Biochemist: What surface of the target does the binder cover?

Structural biologist: A patch of loops and neighbouring helices on an N-acetyltransferase from Phyllobacteriaceae, with acidic side chains set among proline and leucine residues. The binder is a nanobody. All structures and binding effects here are computed, not measured.

Biochemist: The target's sequence is: MVGSVESAHWRAMTPEDVDEVDRIAQIVHPGLPEDRDVLAEKLKLHPEGCFILSNSADGTTLGYLFSHPWKAADAPDLDRLIGELPEPEVYYIHDIALLPAARGLRAGHTASRMIEAHARELGFERMALVSVNNSTGFWVQQGFRIFQVPELAAKLETYGCDAVYMTRILAENPA

The starting nanobody, numbered sequentially rather than by an antibody scheme, is: QVQLQESGGGLVQAGGSLRLSCAASGNIDDFGTMGWYRQAPGKEREFVAAIRRSGTALYADSVKGRFTISRDNAKNTVYLQMNSLKPEDTAVYYCASGGRSYWGQGTQVTVSS

Here is the predicted structure of the unmutated complex.
């Protein structure tokens, strides 16, 4: 039996990482198989919001994240190319995907803090996401709360039966 | 405005085979990945198989080695060949596309013991 990963760090995603991102997406999101080009597009559109979780010992990829600007009260269509990012209103966390080997490293918490810092640096006052796979409790701990958008209900169903839209207001100075 | 129509379901004895078809029509932007899902009575809908535009296939563990997904992009049709069927494969099978934005009406597969 192989032991757990001892440590990992987030690093900027590069085009060479996309094949491994695709592999991890198939493992973490088996019921939502998106085309490789849809994943690769995130890196093209907003490379500064795309990261890889790397095993500090051997450099193997343990996860990835995508984040980017988006419209308020909206979510991207799954498995569709965006083309161009819309006029920015919120900073959107698109996906954080972690392999089981990365559990226990607080990588999701670290990712949330890193994305928050990035969003503040860009001048955003709000962040948003769609929580899936029973992740709402985690995001509440990160300062997000459920925000009802009746017009989004049909799109949320495509994300999963437990999908909810969540937002977080970024204060100029954290309280 | 995309329509998906499944066909090929029915009643079959355990160990038998069925082939499902899903024909896509309408305002077709590139469909990308197309897939099959199933829902047994009293259970949640679950992923079965998907096939990318490139032809790369993905399978749920429960069906690997028994089911084969394929696509004919000229006809915008996806097929699911189901071999070595088991009673636990009994479900309504749904075709989906567009990141699960488009669903067919479903086709019943019943596997008798």

The first round puts tyrosine in place of Gly99, in the binder's CDR3. Is that variant a stronger binder than the starting design, our reference?

Structural biologist: No, it is predicted to be much weaker. Gly99 only grazes the target's Leu78, Asp79 and Thr158, and with tyrosine the nanobody cannot be placed reliably. Glycine may leave clearance that a ring would fill, or allow a backbone shape the loop needs.

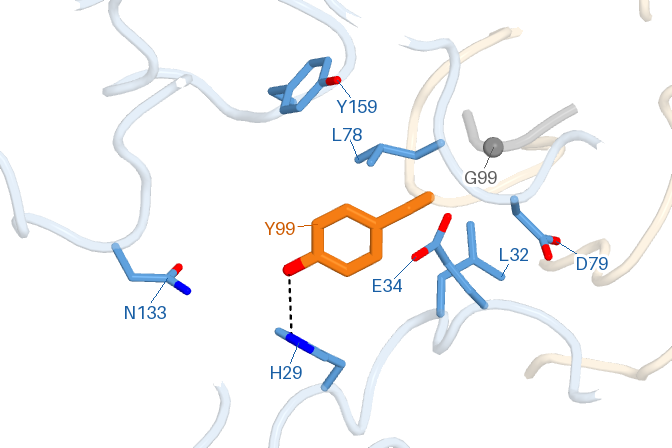
Tyrosine in place of Gly99 near the target's Leu78, Asp79 and Tyr159, with the old side chain gray, the new one orange and target residues blue. Dashes in these pictures mark polar contacts in a single prediction; the text counts only contacts that most of the models share.

Biochemist: Is alanine in place of Leu58, in CDR2, expected to enhance or reduce affinity?

Structural biologist: It is expected to reduce it. Leucine rests against the target's Gln26 and Pro33, whereas alanine makes no lasting contact. A methyl group is probably too short to cover that surface.

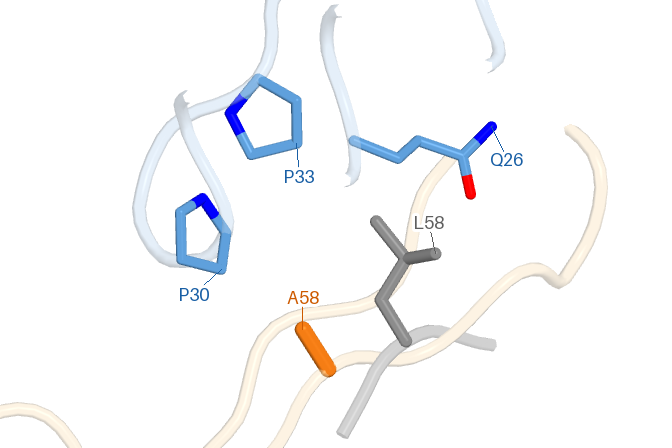
Alanine in place of Leu58, with the target's Gln26, Pro30 and Pro33.

Biochemist: Where does isoleucine in place of Arg53, also in CDR2, land relative to the reference?

Structural biologist: Far below it in the predictions. Arg53 forms a salt bridge with the target's Asp35, and the isoleucine variant has no dependable binding arrangement. Losing a positive partner for that carboxylate is a plausible cause.

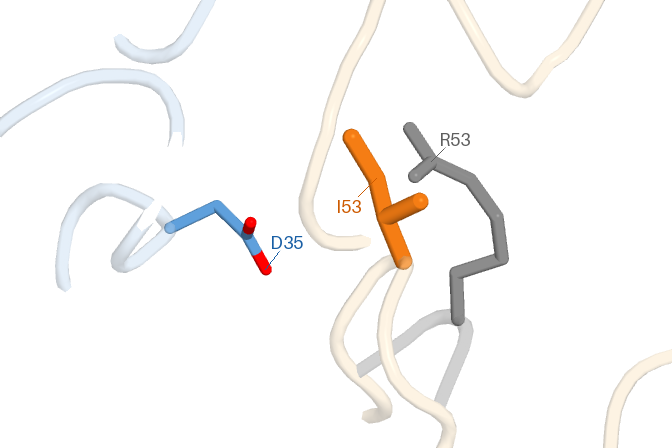
Isoleucine in place of Arg53, with the target's Asp35.

Biochemist: Would switching to phenylalanine in place of Leu58 improve our hit?

Structural biologist: No, it is a large predicted setback. Where leucine lies against the target's Gln26 and Pro33, phenylalanine leaves the whole docking uncertain. Together with alanine, this suggests that size and shape matter here, beyond simply being hydrophobic.

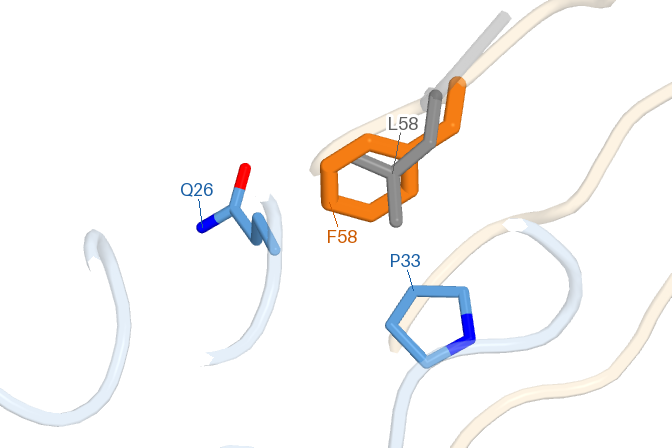
Phenylalanine in place of Leu58, with the target's Gln26 and Pro33.

Biochemist: Does arginine in place of Thr33, in CDR1, make a stronger binder?

Structural biologist: No, a far weaker one is predicted. Threonine sits against the target's Pro33 and hydrogen-bonds to its backbone and to Asp35, while its own backbone bonds to Asp79. With arginine, no trustworthy complex emerges. Despite the acids nearby, the site is probably too tight for a long side chain.

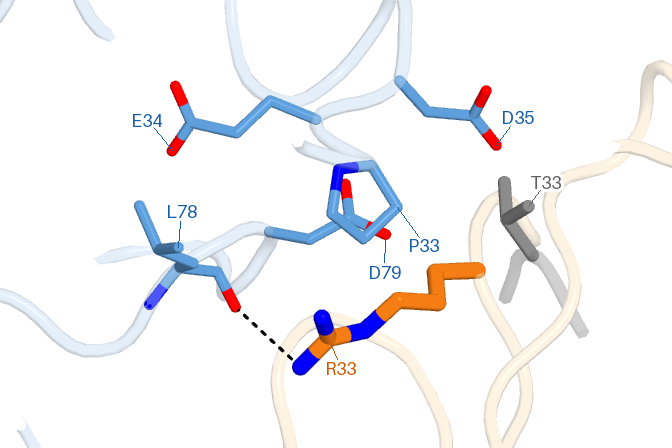
Arginine in place of Thr33, with the target's Pro33, Asp35 and Asp79.

Biochemist: Should we expect arginine in place of Gly32, next door in CDR1, to raise or lower affinity?

Structural biologist: It is expected to raise it, and this becomes the reference. Glycine merely brushes the target's Asp35 and Asp79. Arginine forms salt bridges with Asp35 and Asp37 and lies along Asp79 and Leu81, so both its charge and its length seem useful.

Other contacts shift too. The binder's Thr33 and Tyr37 gain contact with the target's Leu32, while Thr33 loses its hydrogen bond to Asp35. The binder's Arg100 lets go of Leu32 and the Tyr159 backbone.

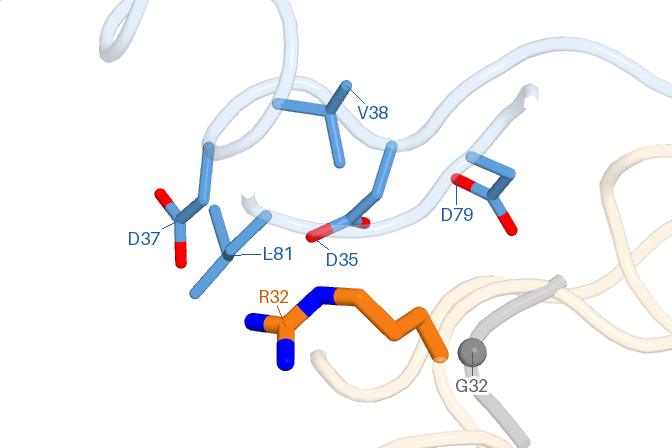
Arginine in place of Gly32, with the target's Asp35, Asp37, Asp79 and Leu81.

Biochemist: Where does tryptophan in place of Arg100, in CDR3, fall against this reference?

Structural biologist: Far below it, as modelled. Arginine hydrogen-bonds to the backbone of the target's Thr158. Tryptophan gives that up to lean on the target's Gly31 and Leu32, and the binder's Arg32 loses its salt bridge with Asp35. The new packing apparently cannot make up for those losses.

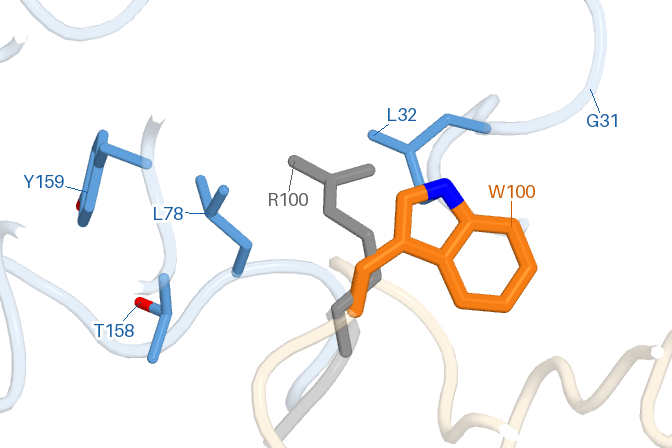
Tryptophan in place of Arg100, with the target's Gly31, Leu32 and Thr158.

Biochemist: Would taking glutamate in place of Arg100 improve the hit?

Structural biologist: No, the predicted setback is again large. Glutamate loses the Thr158 hydrogen bond and only skims that residue and the target's Pro30, Gly31 and Leu32. The salt bridges from the binder's Asp30 to Arg80 and from its Arg32 to Asp35 also go. Both replacements suggest a need for a long, flexible donor that reaches the target's backbone carbonyls.

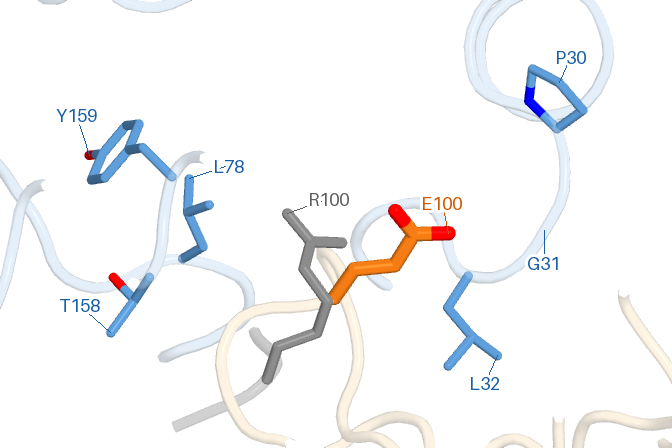
Glutamate in place of Arg100, with the target's Gly31, Leu32, Thr158 and Tyr159.

Biochemist: With arginine in place of Ser101, also in CDR3, is binding stronger?

Structural biologist: Yes, it is predicted to be, so the reference now carries Arg32 and Arg101. Serine hardly reaches the target's Thr158. Arginine extends to Asp77 and Arg80 and hydrogen-bonds to the Leu78 backbone. That foothold seems to outweigh the nearby positive charge of Arg80 and some lost packing by the binder's Tyr37, Phe47 and Leu58.

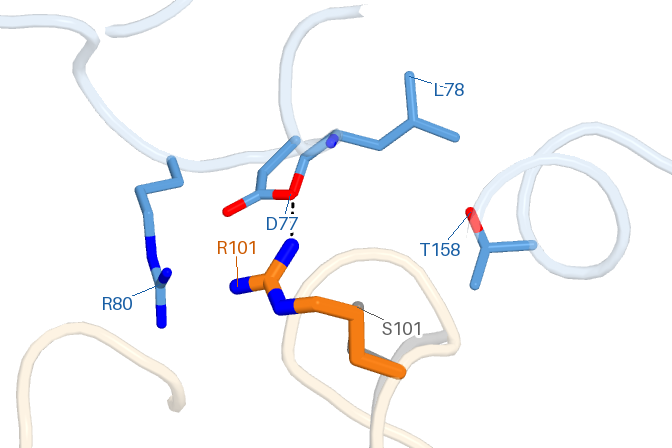
Arginine in place of Ser101, with the target's Asp77, Leu78 and Arg80.

Biochemist: On this background, is tyrosine in place of Gly99 expected to enhance or reduce affinity?

Structural biologist: It is expected to reduce it sharply. Glycine still sits lightly by the target's Leu78, Asp79 and Thr158, and tyrosine again leaves the placement unresolved. A residue can evidently matter while making little contact.

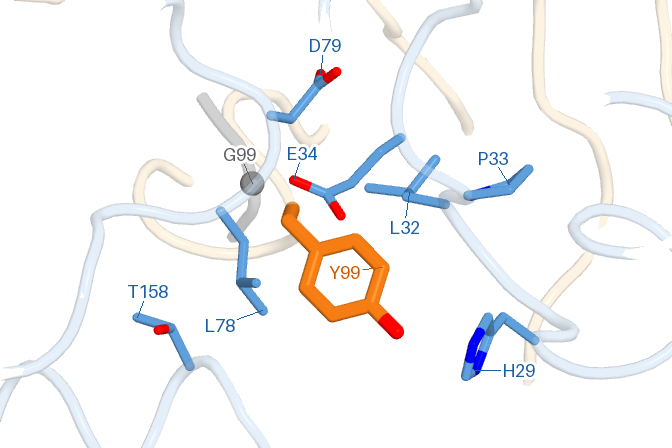
Tyrosine in place of Gly99, with the target's Leu78, Asp79 and Thr158.

Biochemist: Where does isoleucine in place of Leu58 land?

Structural biologist: On par in the predictions, so leucine stays. In this reference it touches the target's Pro30, while isoleucine meets Gln26 and Pro33. A medium-sized aliphatic chain seems to serve either way, unlike the smaller alanine or larger phenylalanine.

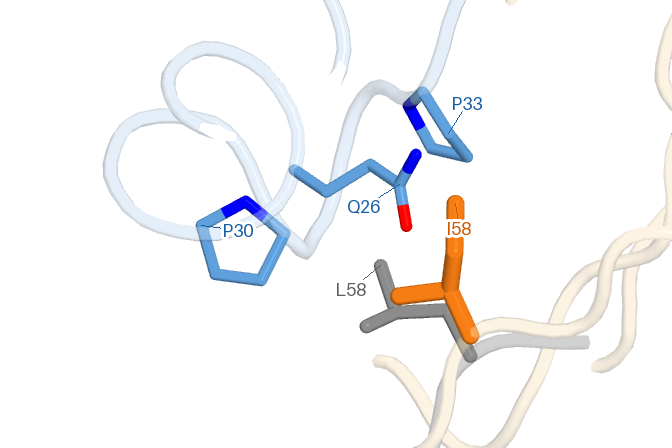
Isoleucine in place of Leu58, with the target's Gln26, Pro30 and Pro33.

Biochemist: Would valine in place of Arg32 give us a better hit?

Structural biologist: No, it is a predicted step back. Arginine makes a salt bridge with the target's Asp35 and also covers Asp79 and Leu81. Valine keeps only an uncharged contact with Asp35. Like glycine, it lacks both charge and reach, so we cannot say which matters more.

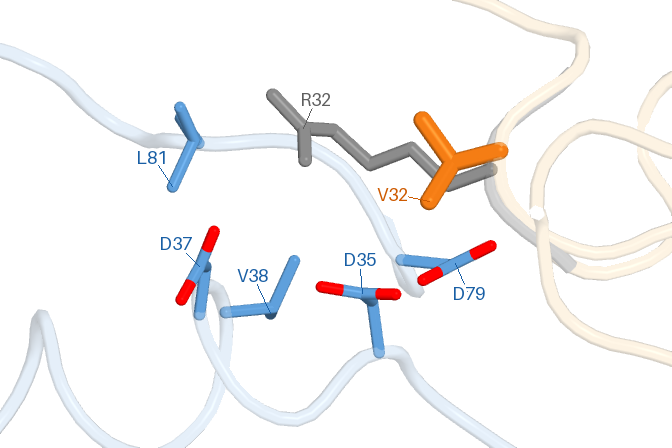
Valine in place of Arg32, with the target's Asp35, Asp79 and Leu81.

Biochemist: Is the variant with phenylalanine in place of Asp29, in CDR1, a stronger binder?

Structural biologist: No, it is computed to be much weaker. Aspartate only just meets the target's Asp79, and phenylalanine finds no stable contact, so the local contacts do not explain the drop. Elsewhere, the binder's Arg101 gains a salt bridge with Asp77 and its Tyr37 touches Leu32. But its Arg32 loses the Asp35 salt bridge, and its Thr33 and Ala50 slip off the target's Pro33. The mutation may disturb the shape of CDR1.

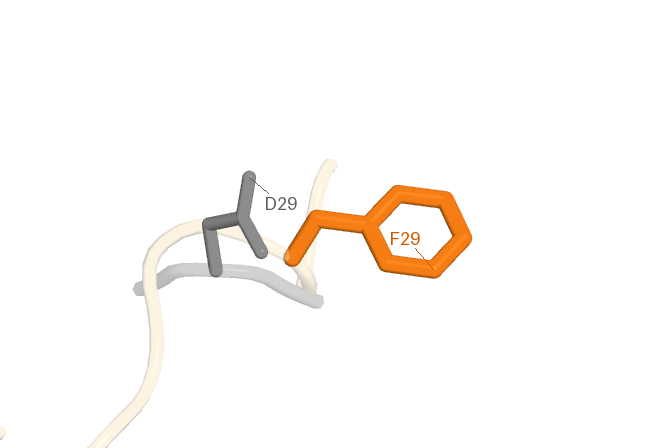
Phenylalanine in place of Asp29, with no target residue close enough to be drawn.

Biochemist: Is aspartate in place of Thr33 likely to raise or lower affinity?

Structural biologist: It is expected to lower it greatly. Threonine rests on the target's Pro33, with its backbone bonded to Asp79. Aspartate loses both contacts and puts a negative charge near Asp35 and Asp79, which probably repel it. The binder's Arg32 also comes away from Asp79 and Leu81.

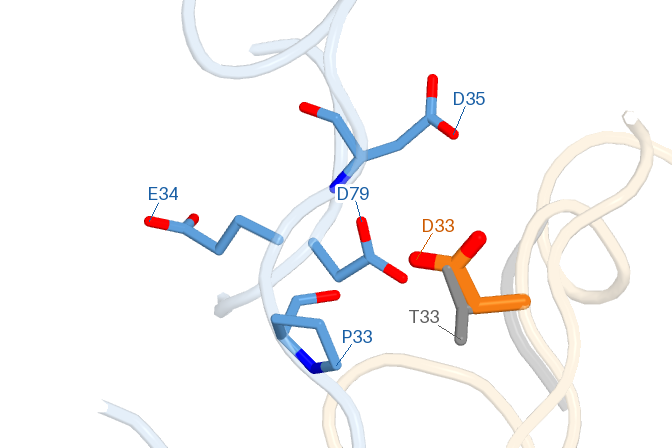
Aspartate in place of Thr33, with the target's Pro33, Asp35 and Asp79.

Biochemist: And where does valine in place of Thr33 land?

Structural biologist: Above the reference in the predictions, so it joins the two arginines. Valine keeps the backbone hydrogen bond to the target's Asp79 and nestles against Pro33, Glu34, Asp35 and Asp79. The binder's Phe47 gains contact with Pro33, and its Arg52 with Arg36.

Valine has threonine's shape, with a methyl for the hydroxyl. That hydroxyl had already lost its bond to Asp35, so there may be little to give up. A compact, neutral residue seems to fit where arginine and aspartate do not.

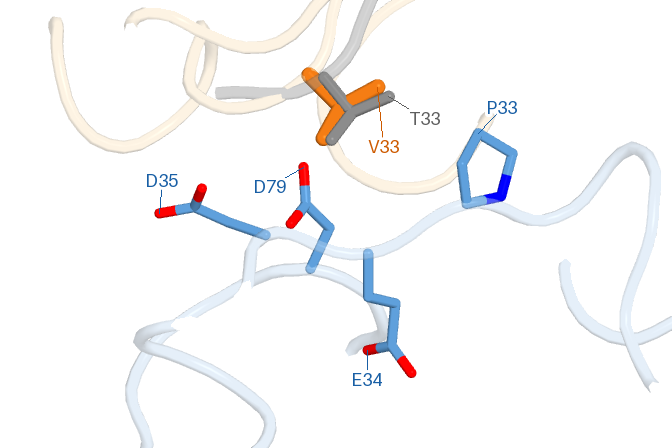
Valine in place of Thr33, with the target's Pro33, Glu34, Asp35 and Asp79.

Biochemist: Would adopting tyrosine in place of Asp30, in CDR1, improve the hit?

Structural biologist: No, it is a predicted setback. Aspartate forms a salt bridge with the target's Arg80. Tyrosine lies against that arginine and hydrogen-bonds to it, but the charge pairing is gone, and the binder's Arg101 loses its bond to the Leu78 backbone. A carboxylate looks the better partner.

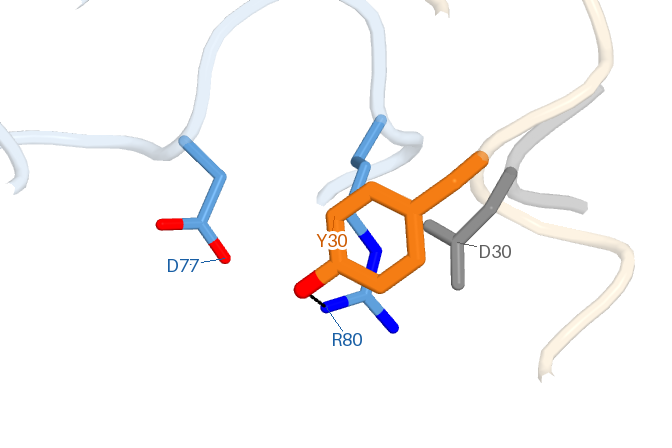
Tyrosine in place of Asp30, with the target's Asp77 and Arg80.

Biochemist: Which design comes out best overall?

Structural biologist: The one with arginine in place of Gly32, valine in place of Thr33 and arginine in place of Ser101. It is predicted to bind far better than the start, with a confidently modelled interface.

Its sequence is: QVQLQESGGGLVQAGGSLRLSCAASGNIDDFRVMGWYRQAPGKEREFVAAIRRSGTALYADSVKGRFTISRDNAKNTVYLQMNSLKPEDTAVYYCASGGRRYWGQGTQVTVSS

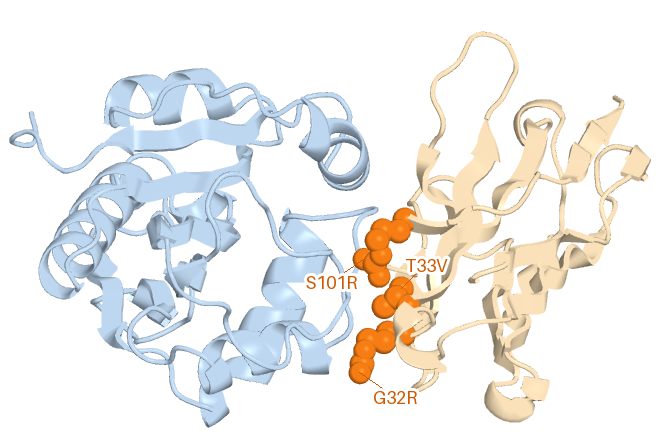
The whole final complex, with the target pale blue, the binder pale orange and the side chains that differ from the start as orange spheres.

Biochemist: So what does this target want from a binder?

Structural biologist: The predictions favor a snug, uncharged centre surrounded by well-placed charges. The binder's Val33, Phe47 and Ala50 cover the target's Pro33, and its Tyr37 bonds to the Gly31 backbone. Around them, the binder's Arg32 pairs with Asp35, its Arg52 with Asp22 and its Asp30 with Arg80. Its Arg100 reaches the backbone of Thr158 and Tyr159, and its Arg101 that of Leu78. Tyr37, Phe47, Ala50 and Arg52 are never varied, so only their contacts speak for them.

The predictions also favor keeping the binder's Asp29, Arg53 and Gly99, though none is a main contact in the final model, and leucine or isoleucine at 58. They argue against a charged residue at 33, against giving up arginine at 32 or 100, and against aromatic rings at 29, 30, 58, 99 and 100.